Researcher: The target is RNA polymerase subunit sigma-24 from the Patescibacteria group: MKKGSFEAFYNKNLDRIYRYVFFRVGRNRDVCEDLVSEIFMKALKHFEKYDPDISESAWIYRIAHNHLANHFRDTKQSADIDDVKFFLVGERGEETIITQEEQRHLYEALDKLEPDERRIVTMKYIEGYSYKEMSAVLDRTADALKVATHRTVKKLRSLLKSKKDYVSP

The starting nanobody, numbered sequentially along its chain, is: EVQLVESGGGLVQPGGSLRLSCAASGRTFSYLFMGWFRQAPGQEREFVALILLRSGRTDYSDSAKGRFTISRDNAKNTVYLQMNSLKPEDTGVYFCAAFLSRLNALFYWGQGTQVTVSS

In silico complex, binder last:
């Protein structure tokens, strides 16, 4: 295979796809693991035949996106996957009240972003994509994405600062 | 660490059957799935069969479909490959692979077991 081995592909992409799914299914680990394993089963089945000129990141992201869209449709969840907000409720272990409150403020601020803004910032900072990889996924230039991301981070900081200044010690 | 140990390979006549086993030991992490790959001399490893360890859902390569069956025994951390109607083109080294669910992406190979189908 000109595109490298499936094991290298899996090791590179598992964490990103896991994070993508996990936060969109309410941080439910069991549901996330089922969906992630199905996504990579699909990827493995088609791995030898996909066009190596396509971005690897774009390819697996599309598989994951389509799989989640089907999941939400099949479970009669009404939300469009592009409009699915991050769930604020999860089964996290104990965290300090300040740490949990800071996380809740972050997710609330993310929910106030436009869907495109939220997708860009979550791809960059939660899922860990480079601007080049995001360019291939989103069909926008890396420079435009960098500008949009920096503008969105500034907006996010403003939203968090107002909450932090009020509740922060 | 995880170790995968394959067994059950051997020499068999065309049309015969073999049952491969892959025992996983070491860490007890949740595996997302396990599978079998094979490699003929001078060729790259190719996918043969796969099982999702939570749901039990399986998938097969076109060459394996209908002849091979993958199964699991989660209590023993073992997967099996029942190979029926073997053909000379099934000859090769069969490798077990495991894919873990942890966020520090892990993929493990076994050492392989030889399967030879020859008259």
């Amino acid at each position: 295979m000109k595109k490298g081995s499936f094991e290298a592909f899996y090791n590179k992409n598992l964490d990103r796809i896991y994070r993508y799914v996990f936060f969109r299914v309410g941080r439910n680990r069991d549901v996330c693991e089922d969906l992630v394993s199905e996504i990579f089963m699909k990827a493995l089945k088609h791995f030898e035949k996909y066009d190596p000129d396509i971005s690897e990141s774009a390819w697996i992201y599309r598989i994951a996106h389509n799989h989640l869209a089907n999941h939400f449709r099949d479970t009669k969840q009404s939300a469009d996957i592009d409009d699915v907000k991050f769930f604020l409720v999860g089964e996290r272990g104990e965290e300090t009240i300040i740490t949990q409150e800071e996380q809740r403020h972050l997710y609330e601020a993310l929910d106030k972003l436009e869907p495109d803004e939220r997708r860009i910032v979550t791809m960059k900072y939660i899922e860990g994509y480079s601007y080049k990889e995001m360019s291939a996924v989103l069909d926008r230039t890396a420079d435009a994405l960098k500008v949009a991301t920096h503008r969105t981070v500034k907006k996010l900081r403003s939203l968090l600062k107002s909450k932090k200044d009020y509740v922060s010690p | 660490e995880v170790q995968l140990v394959e067994s059950g390979g051997g020499l068999v006549q065309p049309g015969g059957s073999l049952r491969l086993s892959c025992a996983a030991s070491g860490r007890t992490f949740s595996y997302l799935f396990m599978g079998w790959f094979r490699q003929a001399p001078g060729q790259e490893r190719e996918f043969v069969a796969l099982i999702l360890l939570r749901s039990g859902r399986t998938d097969y390569s076109d060459s394996a479909k209908g002849r091979f069956t993958i199964s699991r025994d989660n209590a023993k951390n073992t997967v099996y490959l029942q190979m029926n109607s073997l053909k000379p083109e099934d000859t090769g080294v069969y490798f077990c692979a495991a894919f873990l669910s942890r966020l520090n992406a892990l993929f493990y190979w076994g050492q392989g077991t030889q399967v030879t189908v020859s008259s």

Modeller: The structures are computed, so every effect on binding is a prediction, not a measurement.

Researcher: The first variant changes the binder's CDR3: L to F at position 100, S to P at 101 and A to F at 105. What do the original residues touch?

Modeller: On the target, L100 makes a backbone hydrogen bond to Y10, S101 hydrogen-bonds to E33, and A105 rests against N11 and L14. Predicted affinity falls sharply, and no reliable binding position emerges. Proline may constrain the loop, or the rings may crowd it.

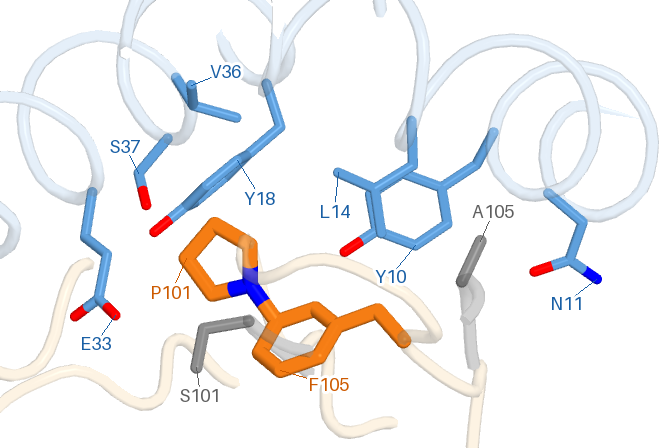
S to P at 101 and A to F at 105 near target Y10, N11, L14 and E33, with old side chains gray, new ones orange and target residues blue. Throughout, dashed lines are the polar contacts of just the one model drawn; some don't hold up in repeat predictions, and the text doesn't count them.

Researcher: What about R to Y at position 54 and R to F at 57, in CDR2?

Modeller: R54 forms salt bridges with target D30 and D34, while R57 grazes target E38 and M41. This variant badly underperforms the start in silico and cannot be placed with confidence. Removing positive charges beside an acidic surface is a plausible cause.

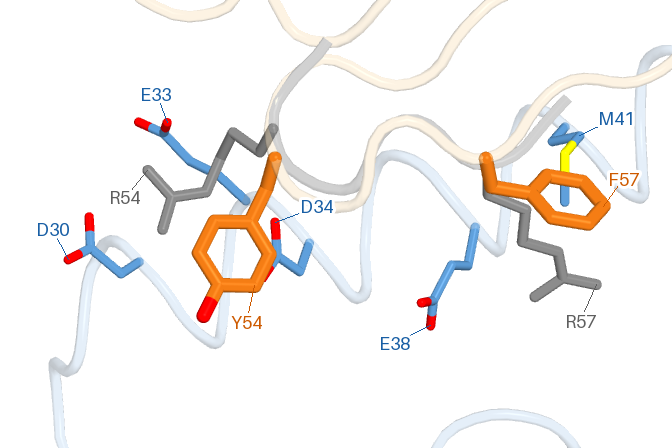
R to Y at 54 and R to F at 57, near target D30, D34, E38 and M41.

Researcher: And S to R at position 30, in CDR1, with L to A at 106, in CDR3?

Modeller: S30 only brushes target E33, and L106 hardly reaches target Y10 and N11. Predicted affinity rises, making this the running best. R30 forms salt bridges with target D30 and E33, and A106 packs against Y10, though binder S101 loses its hydrogen bond. Either edit could be responsible.

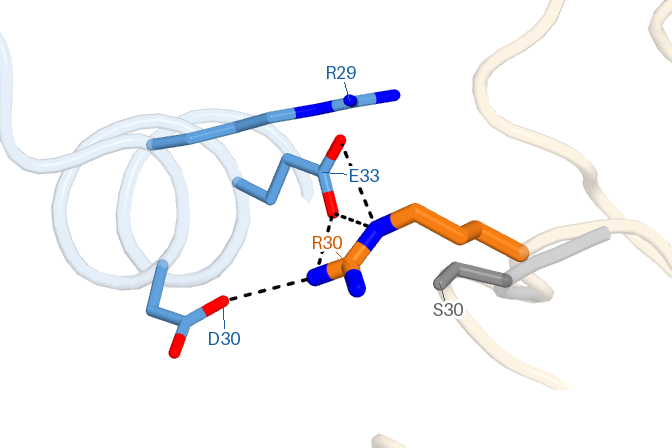
S to R at 30, beside target R29, D30 and E33.

Researcher: From there, what do R to K at position 57 and S to Y at 101 do?

Modeller: In the running best, R57 pairs with target E38, and S101 skims target L14 and E33. Predicted affinity is about level, so neither edit is kept. K57 trades the salt bridge for packing on target M41, and Y101 lies against target L14 and Y18. Gains and losses may cancel.

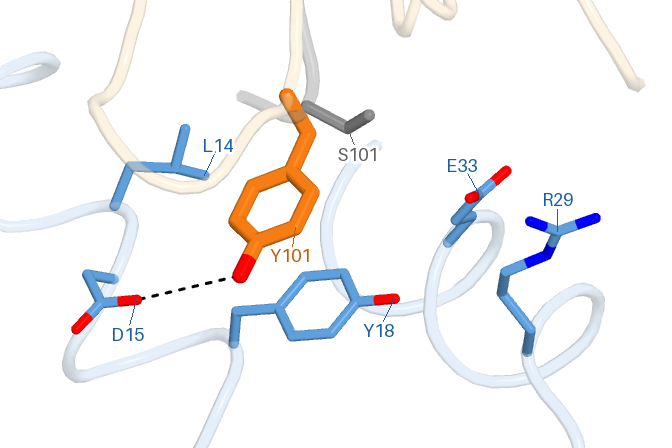
S to Y at 101, with target L14, Y18 and E33.

Researcher: Next is R to Y at position 54, with F to L at 107 in CDR3.

Modeller: R54 bridges to target D30 and D34, and F107 leans on target E7. The variant is far inferior by the score, with no dependable docking arrangement. Tyrosine cannot replace arginine's charge, which may explain it, although leucine could contribute.

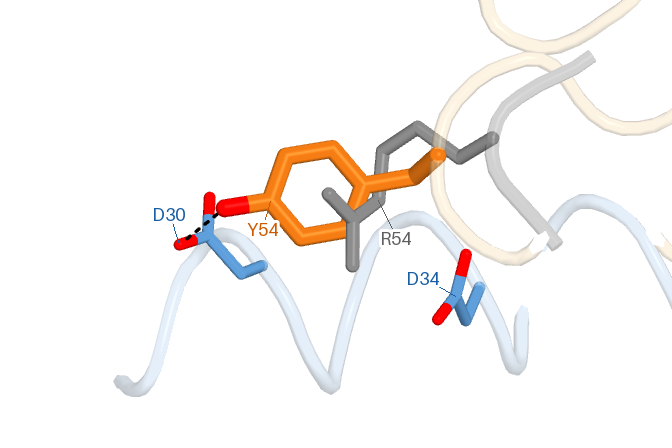
R to Y at 54, beside target D30 and D34.

Researcher: How about R to H at position 30 and R to K at 57?

Modeller: R30 pairs with target D30 and E33, and R57 with target E38. Predicted affinity hardly moves, and the running best stands. K57 keeps its salt bridge, but H30 makes no lasting contact. The bridges from position 30 therefore look dispensable.

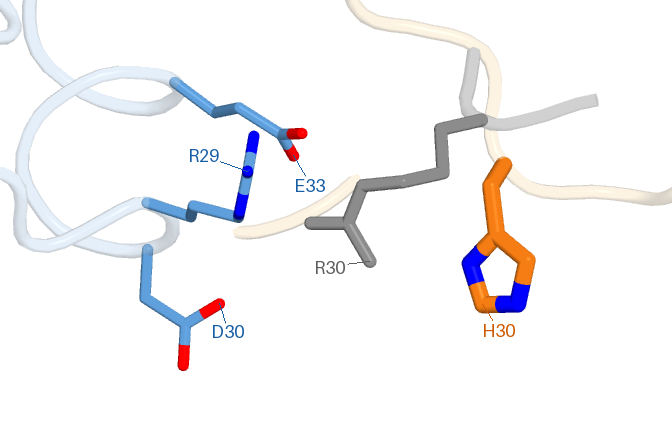
R to H at 30, near target R29, D30 and E33.

Researcher: What happens with L to Y at position 100 and F to H at 107?

Modeller: L100 bonds through the backbone to target Y10, and F107 sits against target E7. This is a poorer predicted binder. The backbone bond survives, and H107 stays on E7 while adding a hydrogen bond to target N11. However, binder F33 in CDR1 leaves target S37 and F40 and picks up F6, so disturbed packing nearby may outweigh the new bond.

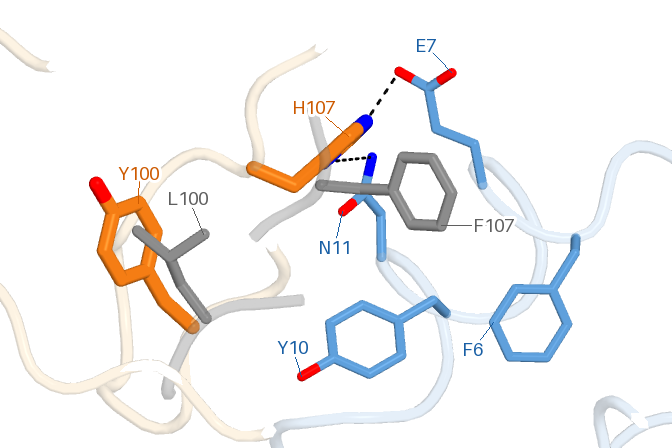
F to H at 107 and L to Y at 100, with target F6, E7, Y10 and N11.

Researcher: And L to K at position 50, in CDR2, with R to Y at 102, in CDR3?

Modeller: L50 packs against target M41 and L44, whereas R102 has only glancing contact with target L14. Predicted affinity is much lower, and the modelled complex is uncertain. Burying a charge against hydrophobic side chains is costly, so I suspect the lysine, though it is not isolated.

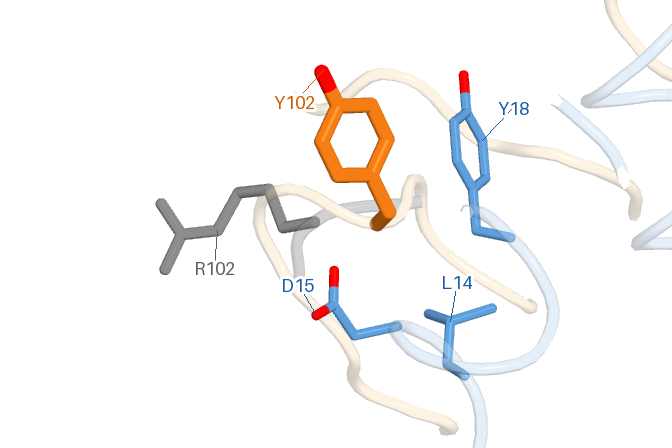
R to Y at 102, near target L14, D15 and Y18.

Researcher: What about L to F at position 32, in CDR1, together with R to Y at 54?

Modeller: L32 rests on target E33, next to the D30 and D34 that binder R54 engages. The variant underperforms heavily in silico, without a trustworthy placement. Every variant with tyrosine at 54 does this, whatever accompanies it, which points to the lost salt bridges without proving it.

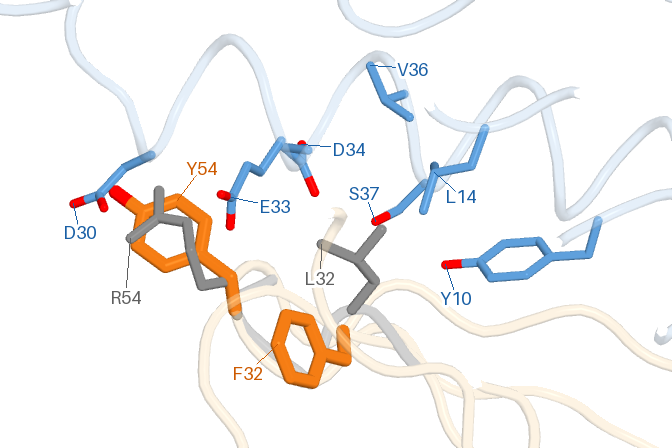
R to Y at 54 and L to F at 32, with target D30, E33, D34 and S37.

Researcher: Now take F to V at position 99, in CDR3, and F to T at 107.

Modeller: F99 packs against target F6 and Y10, and F107 against target E7. Predicted affinity falls steeply. V99 keeps Y10 but no longer reaches F6, T107 only grazes E7 and Y10, and binder F33 loses Y10 too. The smaller side chains probably leave this aromatic patch poorly covered.

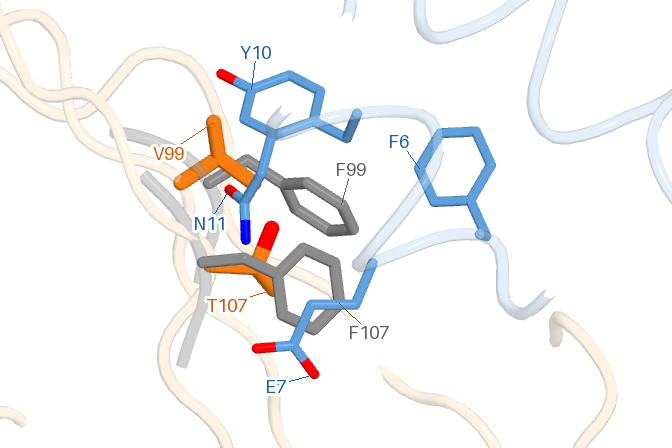
F to T at 107 and F to V at 99, with target F6, E7, Y10 and N11.

Researcher: How do L to V at position 100 and F to V at 107 fare?

Modeller: Beforehand, L100 has its backbone bond to target Y10, and F107 touches target E7. This variant outperforms the running best in silico and replaces it. V100 keeps the bond, while V107 packs on both E7 and Y10. Elsewhere, binder S101 regains its hydrogen bond to target E33, and binder A105 meets target L14. The compact valines may let the loop seat more closely, though their contributions cannot be separated.

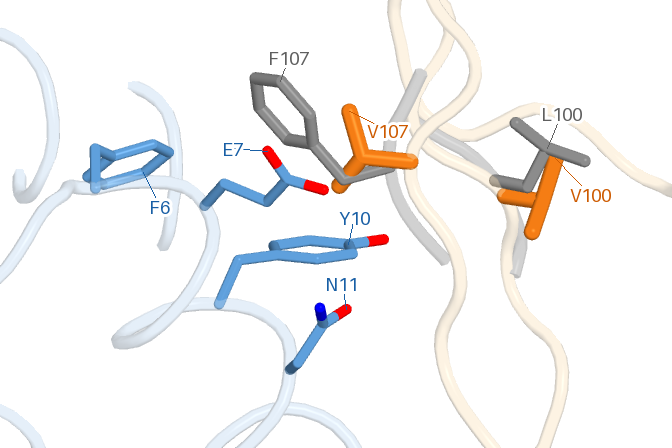
F to V at 107 and L to V at 100, with target F6, E7, Y10 and N11.

Researcher: On that design, what of L to K at position 32 and L to Q at 52, in CDR2?

Modeller: L32 contacts target E33, and L52 lies across target S37, E38 and M41. The result is a much poorer predicted binder. Q52 retains M41 and hydrogen-bonds to S37 and the backbone of target D34, but K32 scarcely reaches E33. The nanobody shifts, and binder R30 loses its bridge to target D30. Polar contacts seem a poor exchange for the leucines' fit.

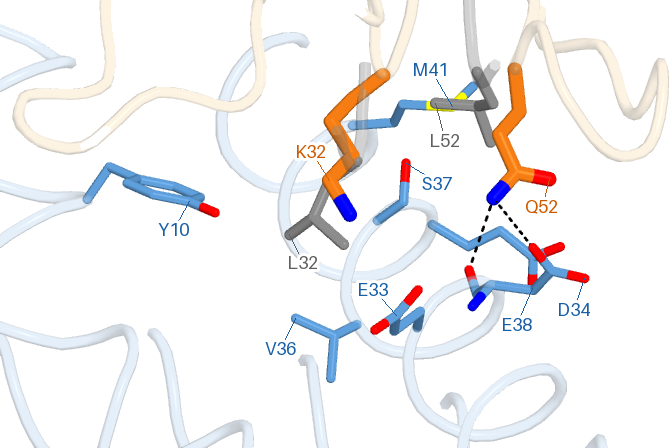
L to Q at 52 and L to K at 32, with target E33, D34, S37, E38 and M41.

Researcher: And L to I at position 52, R to K at 57 and S to R at 101?

Modeller: L52 covers target S37, E38 and M41, R57 pairs with E38, and S101 hydrogen-bonds to target E33. Predicted affinity is higher, and all three edits join the running best. I52 preserves leucine's contacts, K57 packs on E38 without a salt bridge, and R101 lies along target L14 and Y18. Binder F33 also gains M41. Broader packing may help, but Y101 reaches the same residues without a net gain, so that contact alone is not a full explanation.

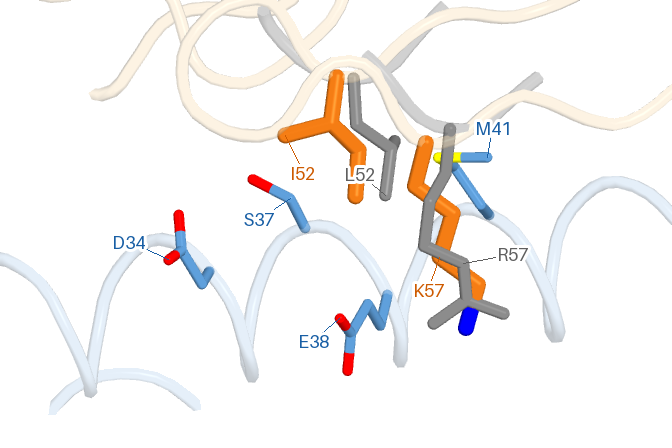
L to I at 52 and R to K at 57, with target D34, S37, E38 and M41.

Researcher: What follows from R to A at position 30 and R to Q at 102?

Modeller: R30 bridges to target D30 and E33, while R102 has no stable partner. The variant is comparable by the score and is not adopted. Neither new residue holds a contact, again suggesting that the charge at 30 matters little.

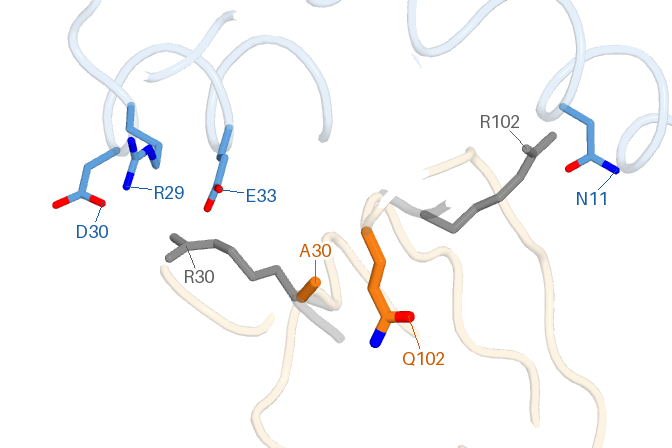
R to A at 30 and R to Q at 102, with target N11, R29, D30 and E33.

Researcher: What about F to L at position 99 and V to F at 107?

Modeller: F99 touches target F6 and Y10, and V107 touches target E7 and Y10. Predicted affinity falls a long way. L99 keeps only Y10, although F107 spans F6, E7 and Y10. Earlier running bests accommodate F107, and both variants that shrink 99 lose heavily, so the missing ring at 99 is the likelier cause.

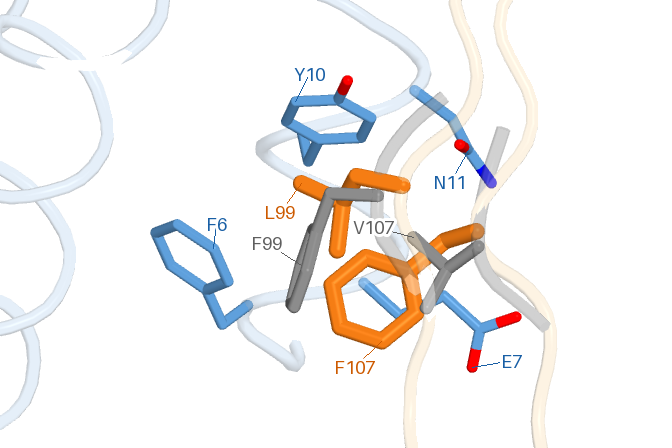
V to F at 107 and F to L at 99, with target F6, E7, Y10 and N11.

Researcher: And F to L at position 33 with S to T at 55, in CDR2?

Modeller: F33 packs against target Y10, S37, F40 and M41, and S55 just brushes target D34. Predicted affinity is essentially unchanged, so the running best stays. L33 gives up Y10 but holds the rest, and T55 remains peripheral. Binder F99 now reaches target L44 and binder D62 pairs with target K49, perhaps compensating.

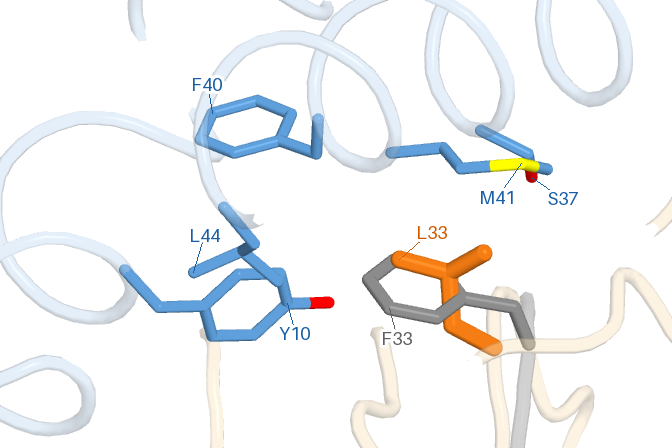
F to L at 33, with target Y10, S37, F40, M41 and L44.

Researcher: Which design is best overall?

Modeller: The one carrying R30, I52, K57, V100, R101, A106 and V107. It is a far better predicted binder than the start, with a moderately confident interface. Its sequence is: EVQLVESGGGLVQPGGSLRLSCAASGRTFRYLFMGWFRQAPGQEREFVALIILRSGKTDYSDSAKGRFTISRDNAKNTVYLQMNSLKPEDTGVYFCAAFVRRLNAAVYWGQGTQVTVSS

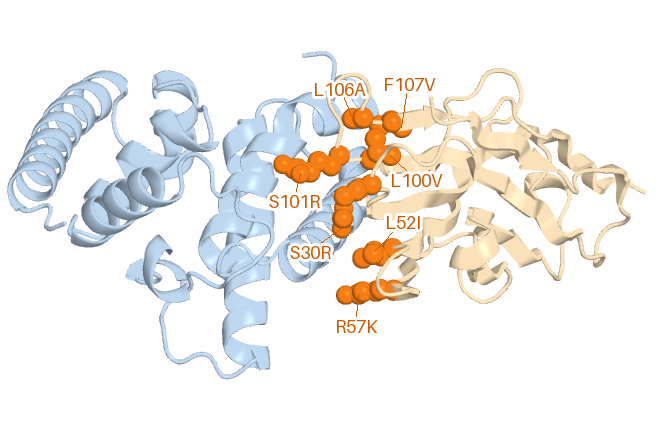
The final complex, with the target pale blue, the binder pale orange and side chains that differ from the start as orange spheres.

Researcher: What does this target want from a binder?

Modeller: The predictions favor hydrophobic cover for its helices, with positive charge at the acidic edge. That means phenylalanine at binder position 99 against target F6 and Y10, phenylalanine or leucine at 33 against F40 and M41, leucine at 50 against M41 and L44, and leucine or isoleucine at 52. Arginine at 54 suits target D30 and D34, and valines at 100 and 107 work well together around Y10. Positions 30 and 102 appear more forgiving.

Although these inferences come from combined edits, the predictions argue against shrinking 99, replacing the charge at 54 with tyrosine, or putting charged or polar side chains at 32, 50 and 52.